Scientist: The target is an Lrp/AsnC family transcriptional regulator from Bacteria, and the binder is a 72-residue minibinder.
Target sequence: MTDTQRIDLLDIIQTEPRTPAAELATRLGLEAAEVAAEIERLEADGVIKAYRAIIDWDKVGGRHIYAYVDVRVKPEPDFGFDAIARRLALFDEVHSLYLISGRQDLLVVVEGKDYREVALFVAEKLAPMKGVESTATSFVLRKYKLDGQLMMGAQDDTRLAVAP
Starting binder sequence: GEGVEETITFDDFEDFLDFIHDKAEEILAKDPNVFFYLTDGVDEDGDRFSRFEIRREDGSIILRVYHKYVNQ

Co-folded model of the target and the binder:
């Protein structure tokens, strides 16, 4: 399998993770056994990290809160961005964690069941952490698109008459 | 009063949490065009605070809620 074919395989898997190896092989002009073996190798090597469902929680019911936390980091001689990031990554409430350009801040995506749970986590775990100067949390009020999936079909603007 | 319509301060953190939860639910039910912001930091006196704000799209502040940690 060429490097170009491997990239094409991964592009399909990223958006169609349930597509059988035989169908992938047909689309790529490869043998099914070769594709199946390559997928197993990519999983074993940690190139494919996981498979996950993308869920429209609004359709399930109940509250499901995403929040984006900007973490401003103090300049510390013994405590860099990587050290703080490794500690933050241990919290199960942290859904995603990034070092972002331009401000030298960490961006933390927190998932919780309500605003209270998120505010409590930020106040007790994030904000007091050594090296953290301050946090600024923005709550996601509506998800229009998540991980390439449209979420707005059940919540289109015509049904939620909104006047700014 | 321009810019901030209402400011409330809590001494008790659990009361602050309960208030912001109940208020966020109340306001979202009436007006989905609001934005919620939470800041945790240290003020000029070195005291920790939490600040929750409900804002309109134009940035005007409908409600500002503080909890200020008192050094005891």
């Amino acid at each position: 399998m060429t490097d170009t074919q491997r990239i094409d395989l991964l592009d399909i898997i990223q958006t169609e993770p349930r597509t059988p190896a035989a169908e992938l092989a047909t689309r790529l002009g490869l043998e099914a056994a070769e594709v199946a073996a390559e997928i197993e190798r990519l999983e074993a090597d940690g190139v494919i990290k996981a498979y996950r469902a993308i869920i429209d929680w609004d359709k399930v019911g109940g509250r499901h809160i995403y929040a984006y936390v900007d973490v401003r980091v103090k300049p510390e001689p013994d405590f860099g961005f990587d050290a703080i990031a490794r500690r933050l990554a241990l919290f199960d409430e942290v859904h995603s964690l990034y070092l972002i350009s331009g401000r030298q801040d960490l961006l933390v995506v927190v998932e919780g069941k309500d605003y209270r749970e998120v505010a409590l986590f930020v106040a007790e775990k994030l904000a007091p952490m050594k090296g953290v100067e301050s946090t600024a949390t923005s709550f996601v009020l509506r998800k229009y698109k998540l991980d390439g999936q449209l979420m707005m079909g059940a919540q289109d603007d015509t049904r939620l008459a909104v006047a700014p | 009063g321009e810019g901030v319509e209402e400011t409330i301060t809590f001494d008790d953190f659990e009361d602050f949490l309960d208030f912001i939860h109940d208020k966020a639910e109340e306001i979202l039910a009436k007006d989905p065009n609001v934005f919620f912001y939470l800041t945790d930091g240290v003020d000029e006196d070195g005291d920790r605070f939490s600040r929750f704000e409900i804002r309109r799209e134009d940035g005007s502040i409908i409600l500002r809620v503080y909890h200020k940690y008192v050094n005891q």
Structures and changes in binding alike come from a computational model that scores predicted interfaces, so nothing here is measured. The first design carries H21Q and L28Y, both on the binder's first helix. In the start, His21 packs on the target's Asp114 and Arg116, and Leu28 packs on its Tyr115. What do these edits do?

Colleague: Together they bring a predicted gain, so both are carried into the baseline. Gln21 still packs on Asp114 and Arg116, adds Tyr115, and its side chain hydrogen-bonds to the backbone of Tyr115 and Arg116. Tyr28 moves to Leu141, packing there and bonding to its backbone. A plausible reason is that both new side chains pair hydrogen bonding with packing, though the gain can't be divided between them.

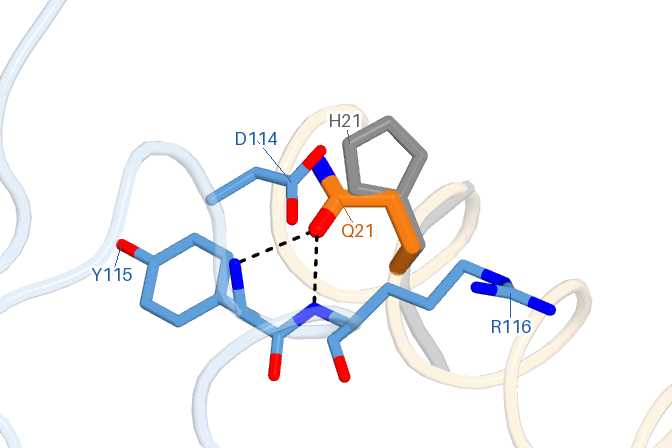
H21Q on the binder, with the old side chain in gray, the new one in orange and target residues Asp114, Tyr115 and Arg116 in blue. Dashes in these pictures mark polar contacts in a single prediction; only those that persist from model to model count as bonds in the text.

Scientist: Next come F16W on the same helix and F36I on the second strand. Phe16 has no steady contact with the target, while Phe36 packs on the target's Tyr115, Phe139 and Leu141.

Colleague: Predicted affinity increases again, and this design becomes the baseline. Trp16 now packs on the target's Ala119. Ile36 keeps all three of Phe36's neighbors and gains a backbone-to-backbone hydrogen bond with Phe139. Nearby, the binder's Phe13 also comes to pack on Leu120. The larger Trp probably helps by covering nonpolar surface that Phe16 leaves alone, but the two edits are not tested apart.

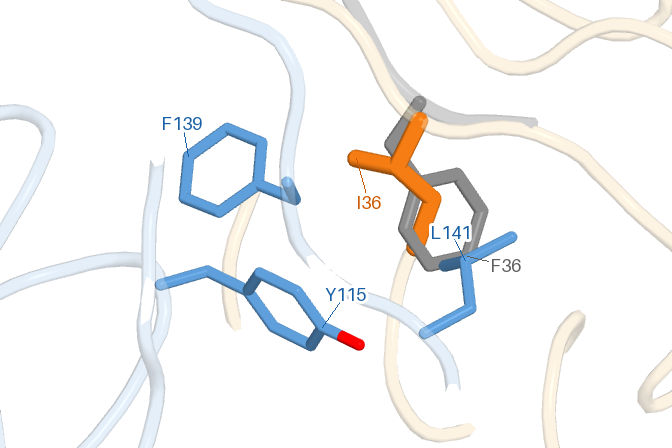
F36I on the binder, beside target residues Tyr115, Phe139 and Leu141.

Scientist: The following design has L17D and F52A. Leu17, on the helix, packs on the target's Arg116, Ala119 and Leu120. Phe52, on the third strand, packs on Phe139.

Colleague: That is a large predicted loss, and the baseline stays as it is. Asp17 does form a salt bridge with Arg116 and packs on it and on Tyr115, but the contacts with Ala119 and Leu120 go. Ala52 keeps only a slight touch, on Tyr115. The whole binder shifts: Glu14 loses its salt bridge with Arg116, and Trp16 comes off Ala119. One likely factor is that a charged side chain is a poor substitute for Leu against nonpolar residues. The loss of Phe52 may matter too.

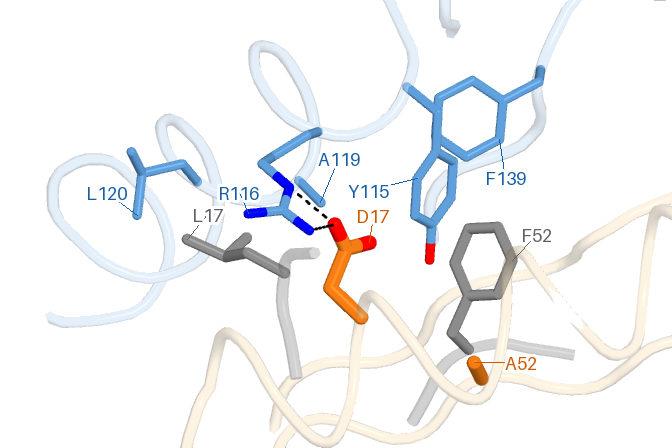
L17D and F52A on the binder, near target residues Tyr115, Arg116, Ala119, Leu120 and Phe139.

Scientist: What about Q21V with E25K, both on the helix? Gln21 packs on the target's Asp114, Tyr115 and Arg116 and bonds to the backbone of the last two. Glu25 makes a salt bridge with the target's Arg63.

Colleague: The model predicts a large loss, and the baseline is unchanged. It finds no dependable placement for this binder, so there are no new contacts to read. The chemistry suggests a reason: Val can't hydrogen-bond through its side chain, and Lys25 would bring a positive charge toward the positive Arg63. Which edit does more harm is unclear.

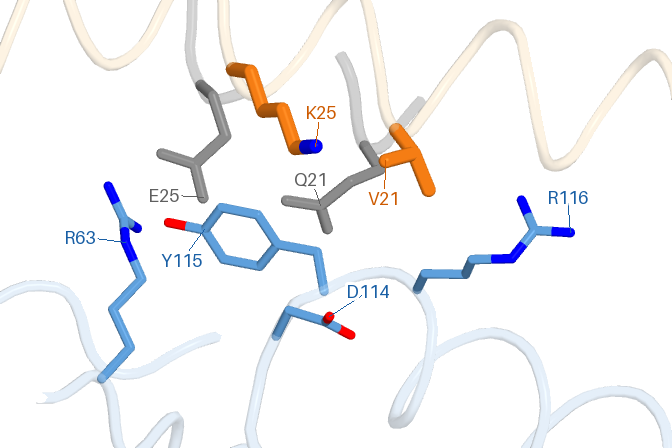
Q21V and E25K on the binder, near target residues Arg63, Asp114, Tyr115 and Arg116.

Scientist: Now I20L on the helix and Y37T on the second strand. Ile20 only grazes the target's Ala119, and Tyr37 lightly touches Thr137, Ser138 and Phe139.

Colleague: Predicted affinity decreases, so neither edit is kept. Oddly, Leu20 gains contact, packing on Tyr115 and Ala119, and Thr37 keeps the same light touches as Tyr37. The listed contacts don't account for the loss.

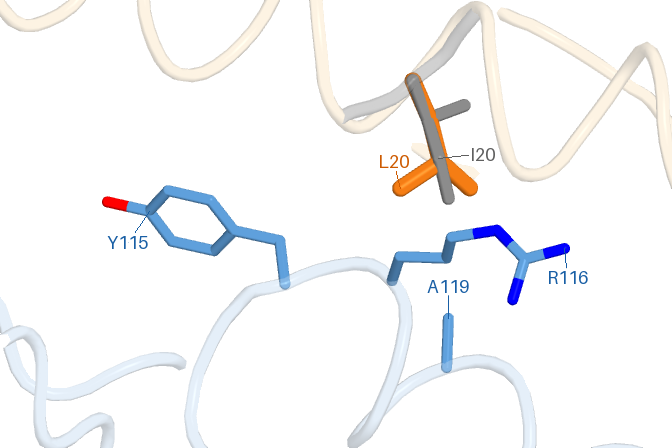
I20L on the binder, beside target residues Tyr115, Arg116 and Ala119.

Scientist: Another design changes position 37 differently, pairing Y37H with E14A. Glu14, on the helix, holds a salt bridge with the target's Arg116, and Tyr37 has the light touches just described.

Colleague: This too is a predicted loss, and the baseline holds. Ala14 is left with a faint contact to Arg116, while His37 packs on Ser138. Losing the negative charge opposite Arg116 is the likelier cause, though Y37H can't be cleared.

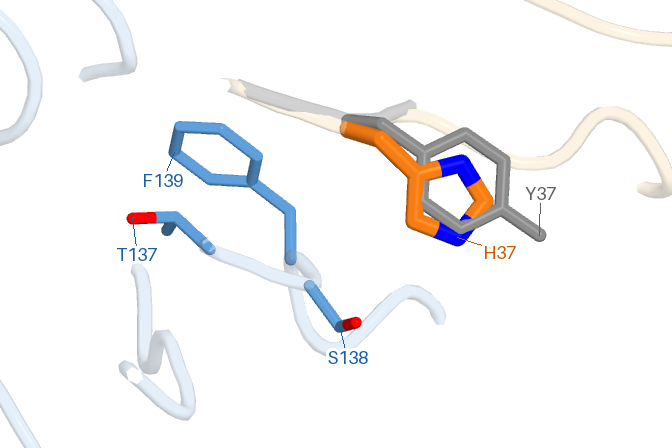
Y37H on the binder, with target residues Thr137, Ser138 and Phe139.

Scientist: Then I36E and L38F, both on the second strand. Ile36 packs on the target's Tyr115, Phe139 and Leu141, with a backbone pairing to Phe139. Leu38 packs on Ala119, Val122 and Thr137, with a backbone pairing to Thr137.

Colleague: A large loss is predicted, and the edits are dropped. The model can't settle the binder on the target with any confidence, so the new side chains have no contacts worth describing. A fair inference is that the charge of Glu36 suits the nonpolar neighbors of Ile36 badly. L38F may contribute, but this design doesn't show how much.

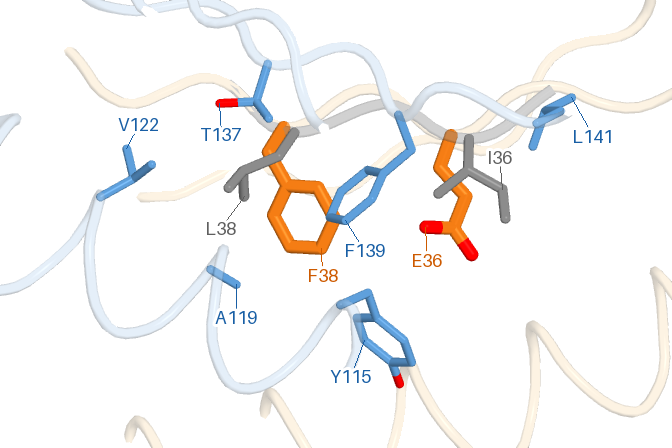
I36E and L38F on the binder, around target residues Tyr115, Ala119, Val122, Thr137, Phe139 and Leu141.

Scientist: How does A24R with Y69L fare? Ala24, on the helix, packs on the target's Tyr115. Tyr69, in a loop near the binder's end, just brushes Ala123.

Colleague: Badly: the predicted loss is large, and the baseline stands. Again no trustworthy pose emerges. Arg is far bigger than Ala and carries a charge, so crowding against Tyr115 is a reasonable guess, with Y69L as a possible accomplice.

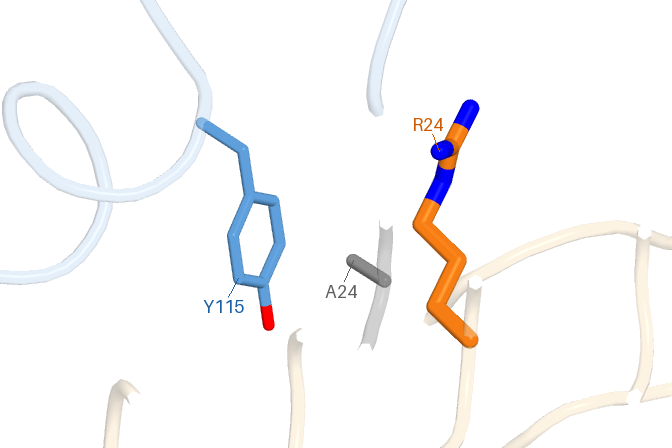
A24R on the binder, next to target residue Tyr115.

Scientist: Position 24 also appears in a design with A24G and Y28V. Ala24 packs on Tyr115, and Tyr28 packs on the target's Leu141 and hydrogen-bonds to its backbone.

Colleague: Here predicted affinity is essentially unchanged, and the baseline is kept. That is notable, because contacts do disappear. Gly24 and Val28 each retain only a slight touch on Tyr115, and the binder's Phe52 no longer packs on Phe139. The contacts don't explain why this costs so little. It does suggest that Tyr28's hydrogen bond is not essential in the model.

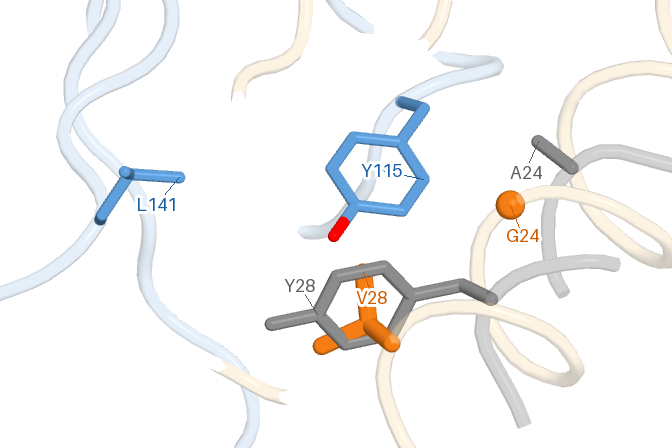
A24G and Y28V on the binder, with target residues Tyr115 and Leu141.

Scientist: Y37R and R48Y come next. Tyr37 lightly touches Thr137, Ser138 and Phe139, and Arg48, on the third strand, hydrogen-bonds to the backbone of the target's Ala123.

Colleague: The result is a large predicted loss, with the baseline unmoved. The binder has no reliable position in the model. Tyr48 replaces a positively charged side chain with an aromatic one, and Arg37 puts a charge where Tyr sat, so either could be at fault.

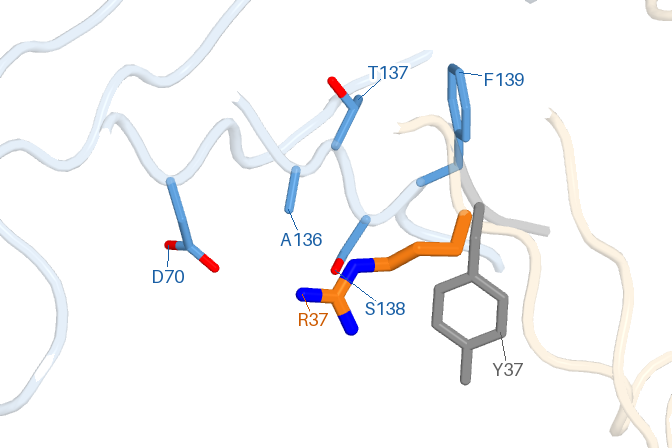
Y37R on the binder, near target residues Asp70, Ala136, Thr137, Ser138 and Phe139.

Scientist: Does R48Y behave differently beside F13L? Phe13, on the helix, packs on the target's Leu120 and Ala123, and Arg48 has its bond to the backbone of Ala123.

Colleague: It still comes with a large predicted loss, and neither edit is carried forward. This time there is a pose to inspect. Leu13 scarcely reaches Leu120 and Ala123, and Tyr48 has slight contact with Ala123 and Ala127 but no hydrogen bond. Trp16 also loses Ala119, and Leu38 loses its packing on Val122 and Thr137. Leu is smaller than Phe and not aromatic, which may explain the thinner contact at position 13.

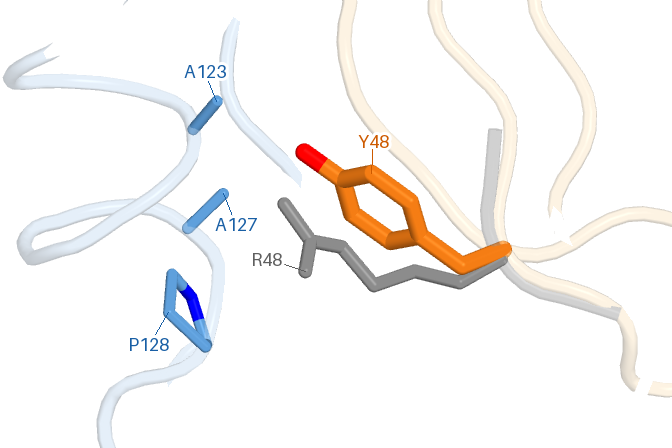
R48Y on the binder, with target residues Ala123, Ala127 and Pro128.

Scientist: The next design joins L38Y to G41N on the second strand. Leu38 packs on Ala119, Val122 and Thr137 and pairs with Thr137 through the backbone. Gly41 barely meets the target's Ser134.

Colleague: A large predicted loss follows, so the baseline remains. Yet Tyr38 packs on Ala119, Val122 and Phe139 and keeps its backbone bonding to Thr137, while Asn41 packs on Ser134. What goes missing lies elsewhere: Trp16 leaves Ala119 and Phe52 leaves Phe139. Perhaps the bulkier, more polar Tyr disturbs the nonpolar packing, but G41N is also present.

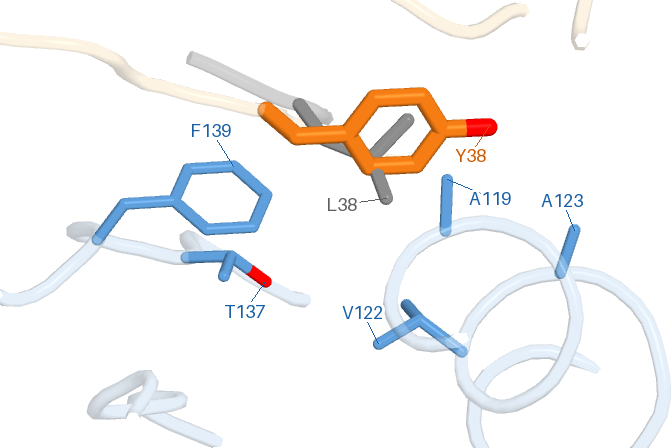
L38Y on the binder, among target residues Ala119, Val122, Ala123, Thr137 and Phe139.

Scientist: Gly41 changes again in a design with F35G and G41D. Phe35, also on the second strand, packs on the target's Leu141, and Gly41 has only that faint contact with Ser134.

Colleague: This one is a predicted gain, and both edits enter the baseline. Asp41 packs on Ser134, and the binder's Tyr37 now packs on Ser138. Gly35 retains just a trace of contact with Leu141. A polar side chain beside Ser134 is a sensible match, but Asn41 makes that contact too, in a design that does poorly. The contacts don't settle which edit helps.

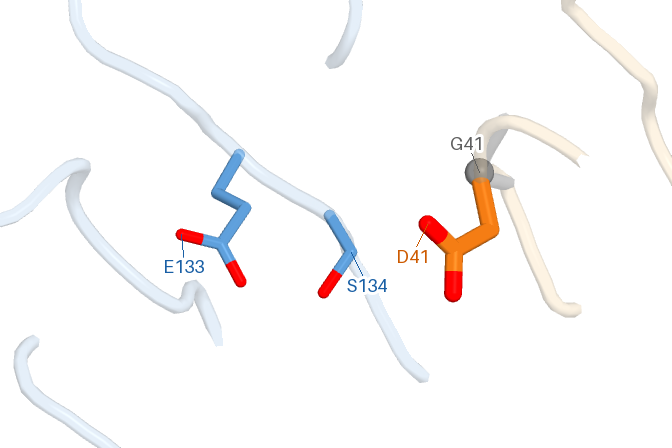
G41D on the binder, beside target residues Glu133 and Ser134.

Scientist: On that new baseline, consider D18N and D40S. Asp18, on the helix, forms a salt bridge with the target's Arg116. Asp40, on the second strand, packs on Ala127 and pairs with Thr135 through the backbone.

Colleague: Predicted affinity decreases, and the baseline stays. Asn18 still hydrogen-bonds to Arg116, but without a negative charge. Ser40 keeps the backbone pairing and loses the packing on Ala127. Arg48 also gives up its bond to Ala123. Asn's missing charge probably weakens the match with Arg116, although D40S may share the blame.

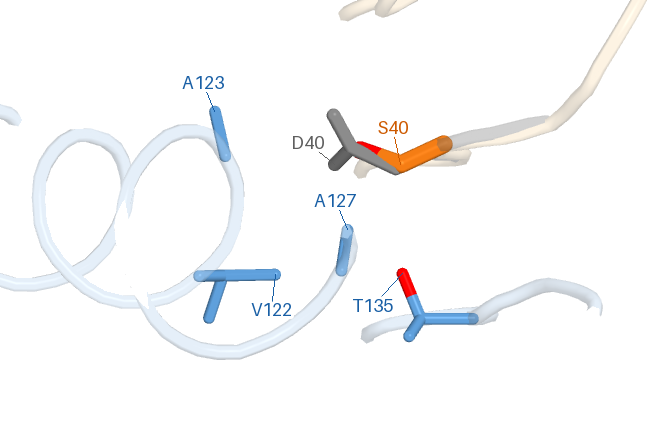
D40S on the binder, near target residues Val122, Ala123, Ala127 and Thr135.

Scientist: And E25Y with S50A? Glu25 has its salt bridge with Arg63, while Ser50, on the third strand, makes only glancing contact with Ala123.

Colleague: The model gives a large predicted loss, and the edits are set aside. Tyr25 packs on Arg63 and Tyr115, and Ala50 has no steady contact. Gln21 picks up a hydrogen bond to Asp114 but loses its packing on Tyr115, and Trp16 again leaves Ala119. Likely, packing on Arg63 doesn't make up for the lost opposite charge.

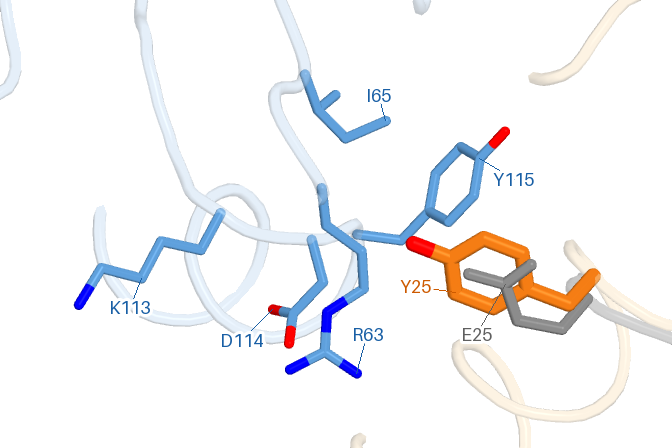
E25Y on the binder, around target residues Arg63, Ile65, Lys113, Asp114 and Tyr115.

Scientist: What if position 14 changes as E14R, together with Y69A? Glu14 has the salt bridge with Arg116, and Tyr69 barely contacts Ala123.

Colleague: A predicted loss, with no change to the baseline. Arg14 sits close to Arg116, positive beside positive, and Ala69 has no steady contact. Arg48's bond to Ala123 is lost as well. Repulsion between the two Arg residues is the natural inference, with some doubt left by Y69A.

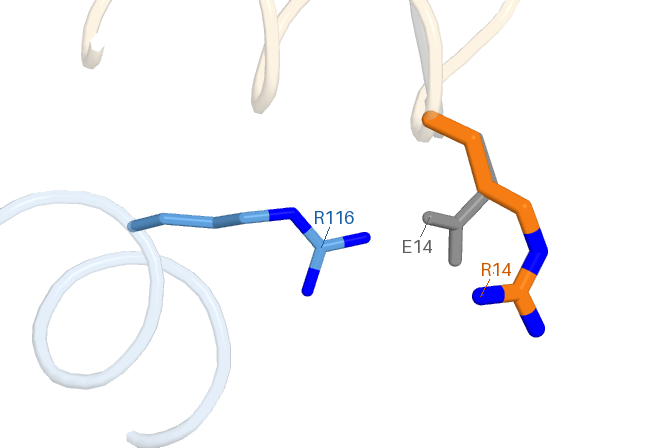
E14R on the binder, facing target residue Arg116.

Scientist: L17D returns, now with S50E. Leu17 packs on Arg116, Ala119 and Leu120, and Ser50 only skims Ala123.

Colleague: The predicted loss is large once more, and the baseline is retained. No convincing pose is found, so the contacts can't say why. Asp17 has now done poorly beside two different partners, which fits the idea that this spot needs a nonpolar side chain.

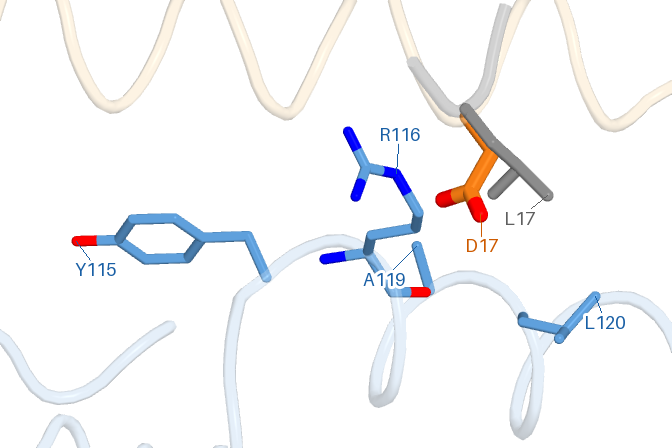
L17D on the binder, with target residues Tyr115, Arg116, Ala119 and Leu120.

Scientist: Consider V34I and R48A. Val34, in a loop, slightly touches Leu141. Arg48 bonds to the backbone of Ala123 and, in this baseline, also packs on the target's Pro128.

Colleague: That gives a predicted loss, and the baseline is unchanged. Ile34 touches Leu141 as lightly as Val34 does, whereas Ala48 has no steady contact at all. Trp16 loses Ala119 and Leu38 loses Val122. The short Ala can't replace Arg's hydrogen bond, which is the likelier cause.

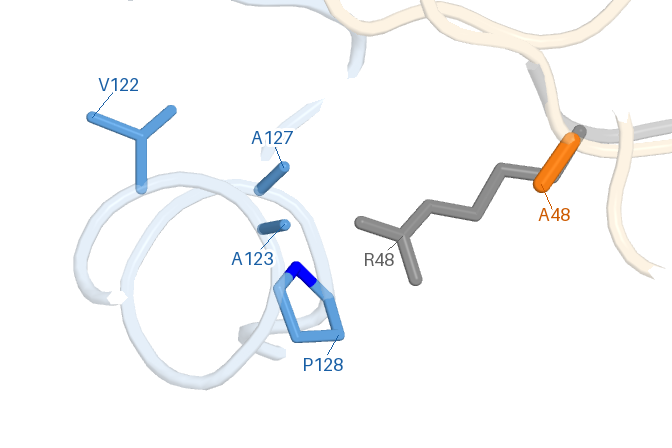
R48A on the binder, near target residues Val122, Ala123, Ala127 and Pro128.

Scientist: Which design is the overall best, then?

Colleague: It is the one that brings in F35G and G41D, on top of H21Q, L28Y, F16W and F36I. Its predicted gain over the start is large, and the model is confident of its interface. Whether it really binds is unknown.
Final binder sequence: GEGVEETITFDDFEDWLDFIQDKAEEIYAKDPNVGIYLTDDVDEDGDRFSRFEIRREDGSIILRVYHKYVNQ

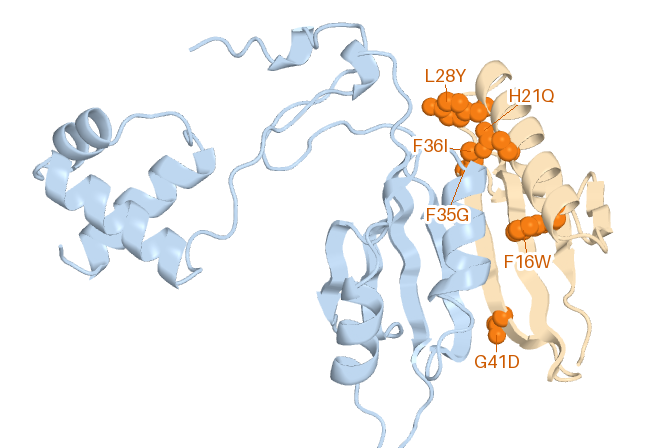
The whole final complex, with the target in pale blue, the binder in pale orange and the side chains that differ from the start as orange spheres.

Scientist: What does this target want from a binder?

Colleague: The predictions favor a helix that is acidic where it meets Arg and nonpolar where it meets Ala119 and Leu120. Glu14 and Asp18 face Arg116, and Glu25 faces Arg63. Every design that removes one of those charges is predicted to do worse, though always with a second edit present. Leu17 should stay nonpolar, Phe13 looks better than Leu, and Trp16 adds cover on Ala119. Gln21 suits the polar stretch from Asp114 to Arg116. Position 24 should stay small: Gly is tolerated, while Arg comes with a large loss.

On the second strand, Ile36 and Leu38 fill the nonpolar surface around Phe139 and Val122, with backbone pairing alongside. The predictions disfavor a charge at 36, and Phe or Tyr at 38, though none is tested alone. Tyr37 is best left as it is. Asp41 is favored beside Ser134, but only in company with Gly35. On the third strand, Arg48 is worth keeping, since designs with Tyr or Ala there all lose predicted affinity.

The things to avoid are positive charge facing Arg63 or Arg116, and acids set against the nonpolar patch. Contact counts alone are a poor guide too: Leu20 gains packing in a design that is predicted to be worse, and losing Tyr28's contacts costs almost nothing.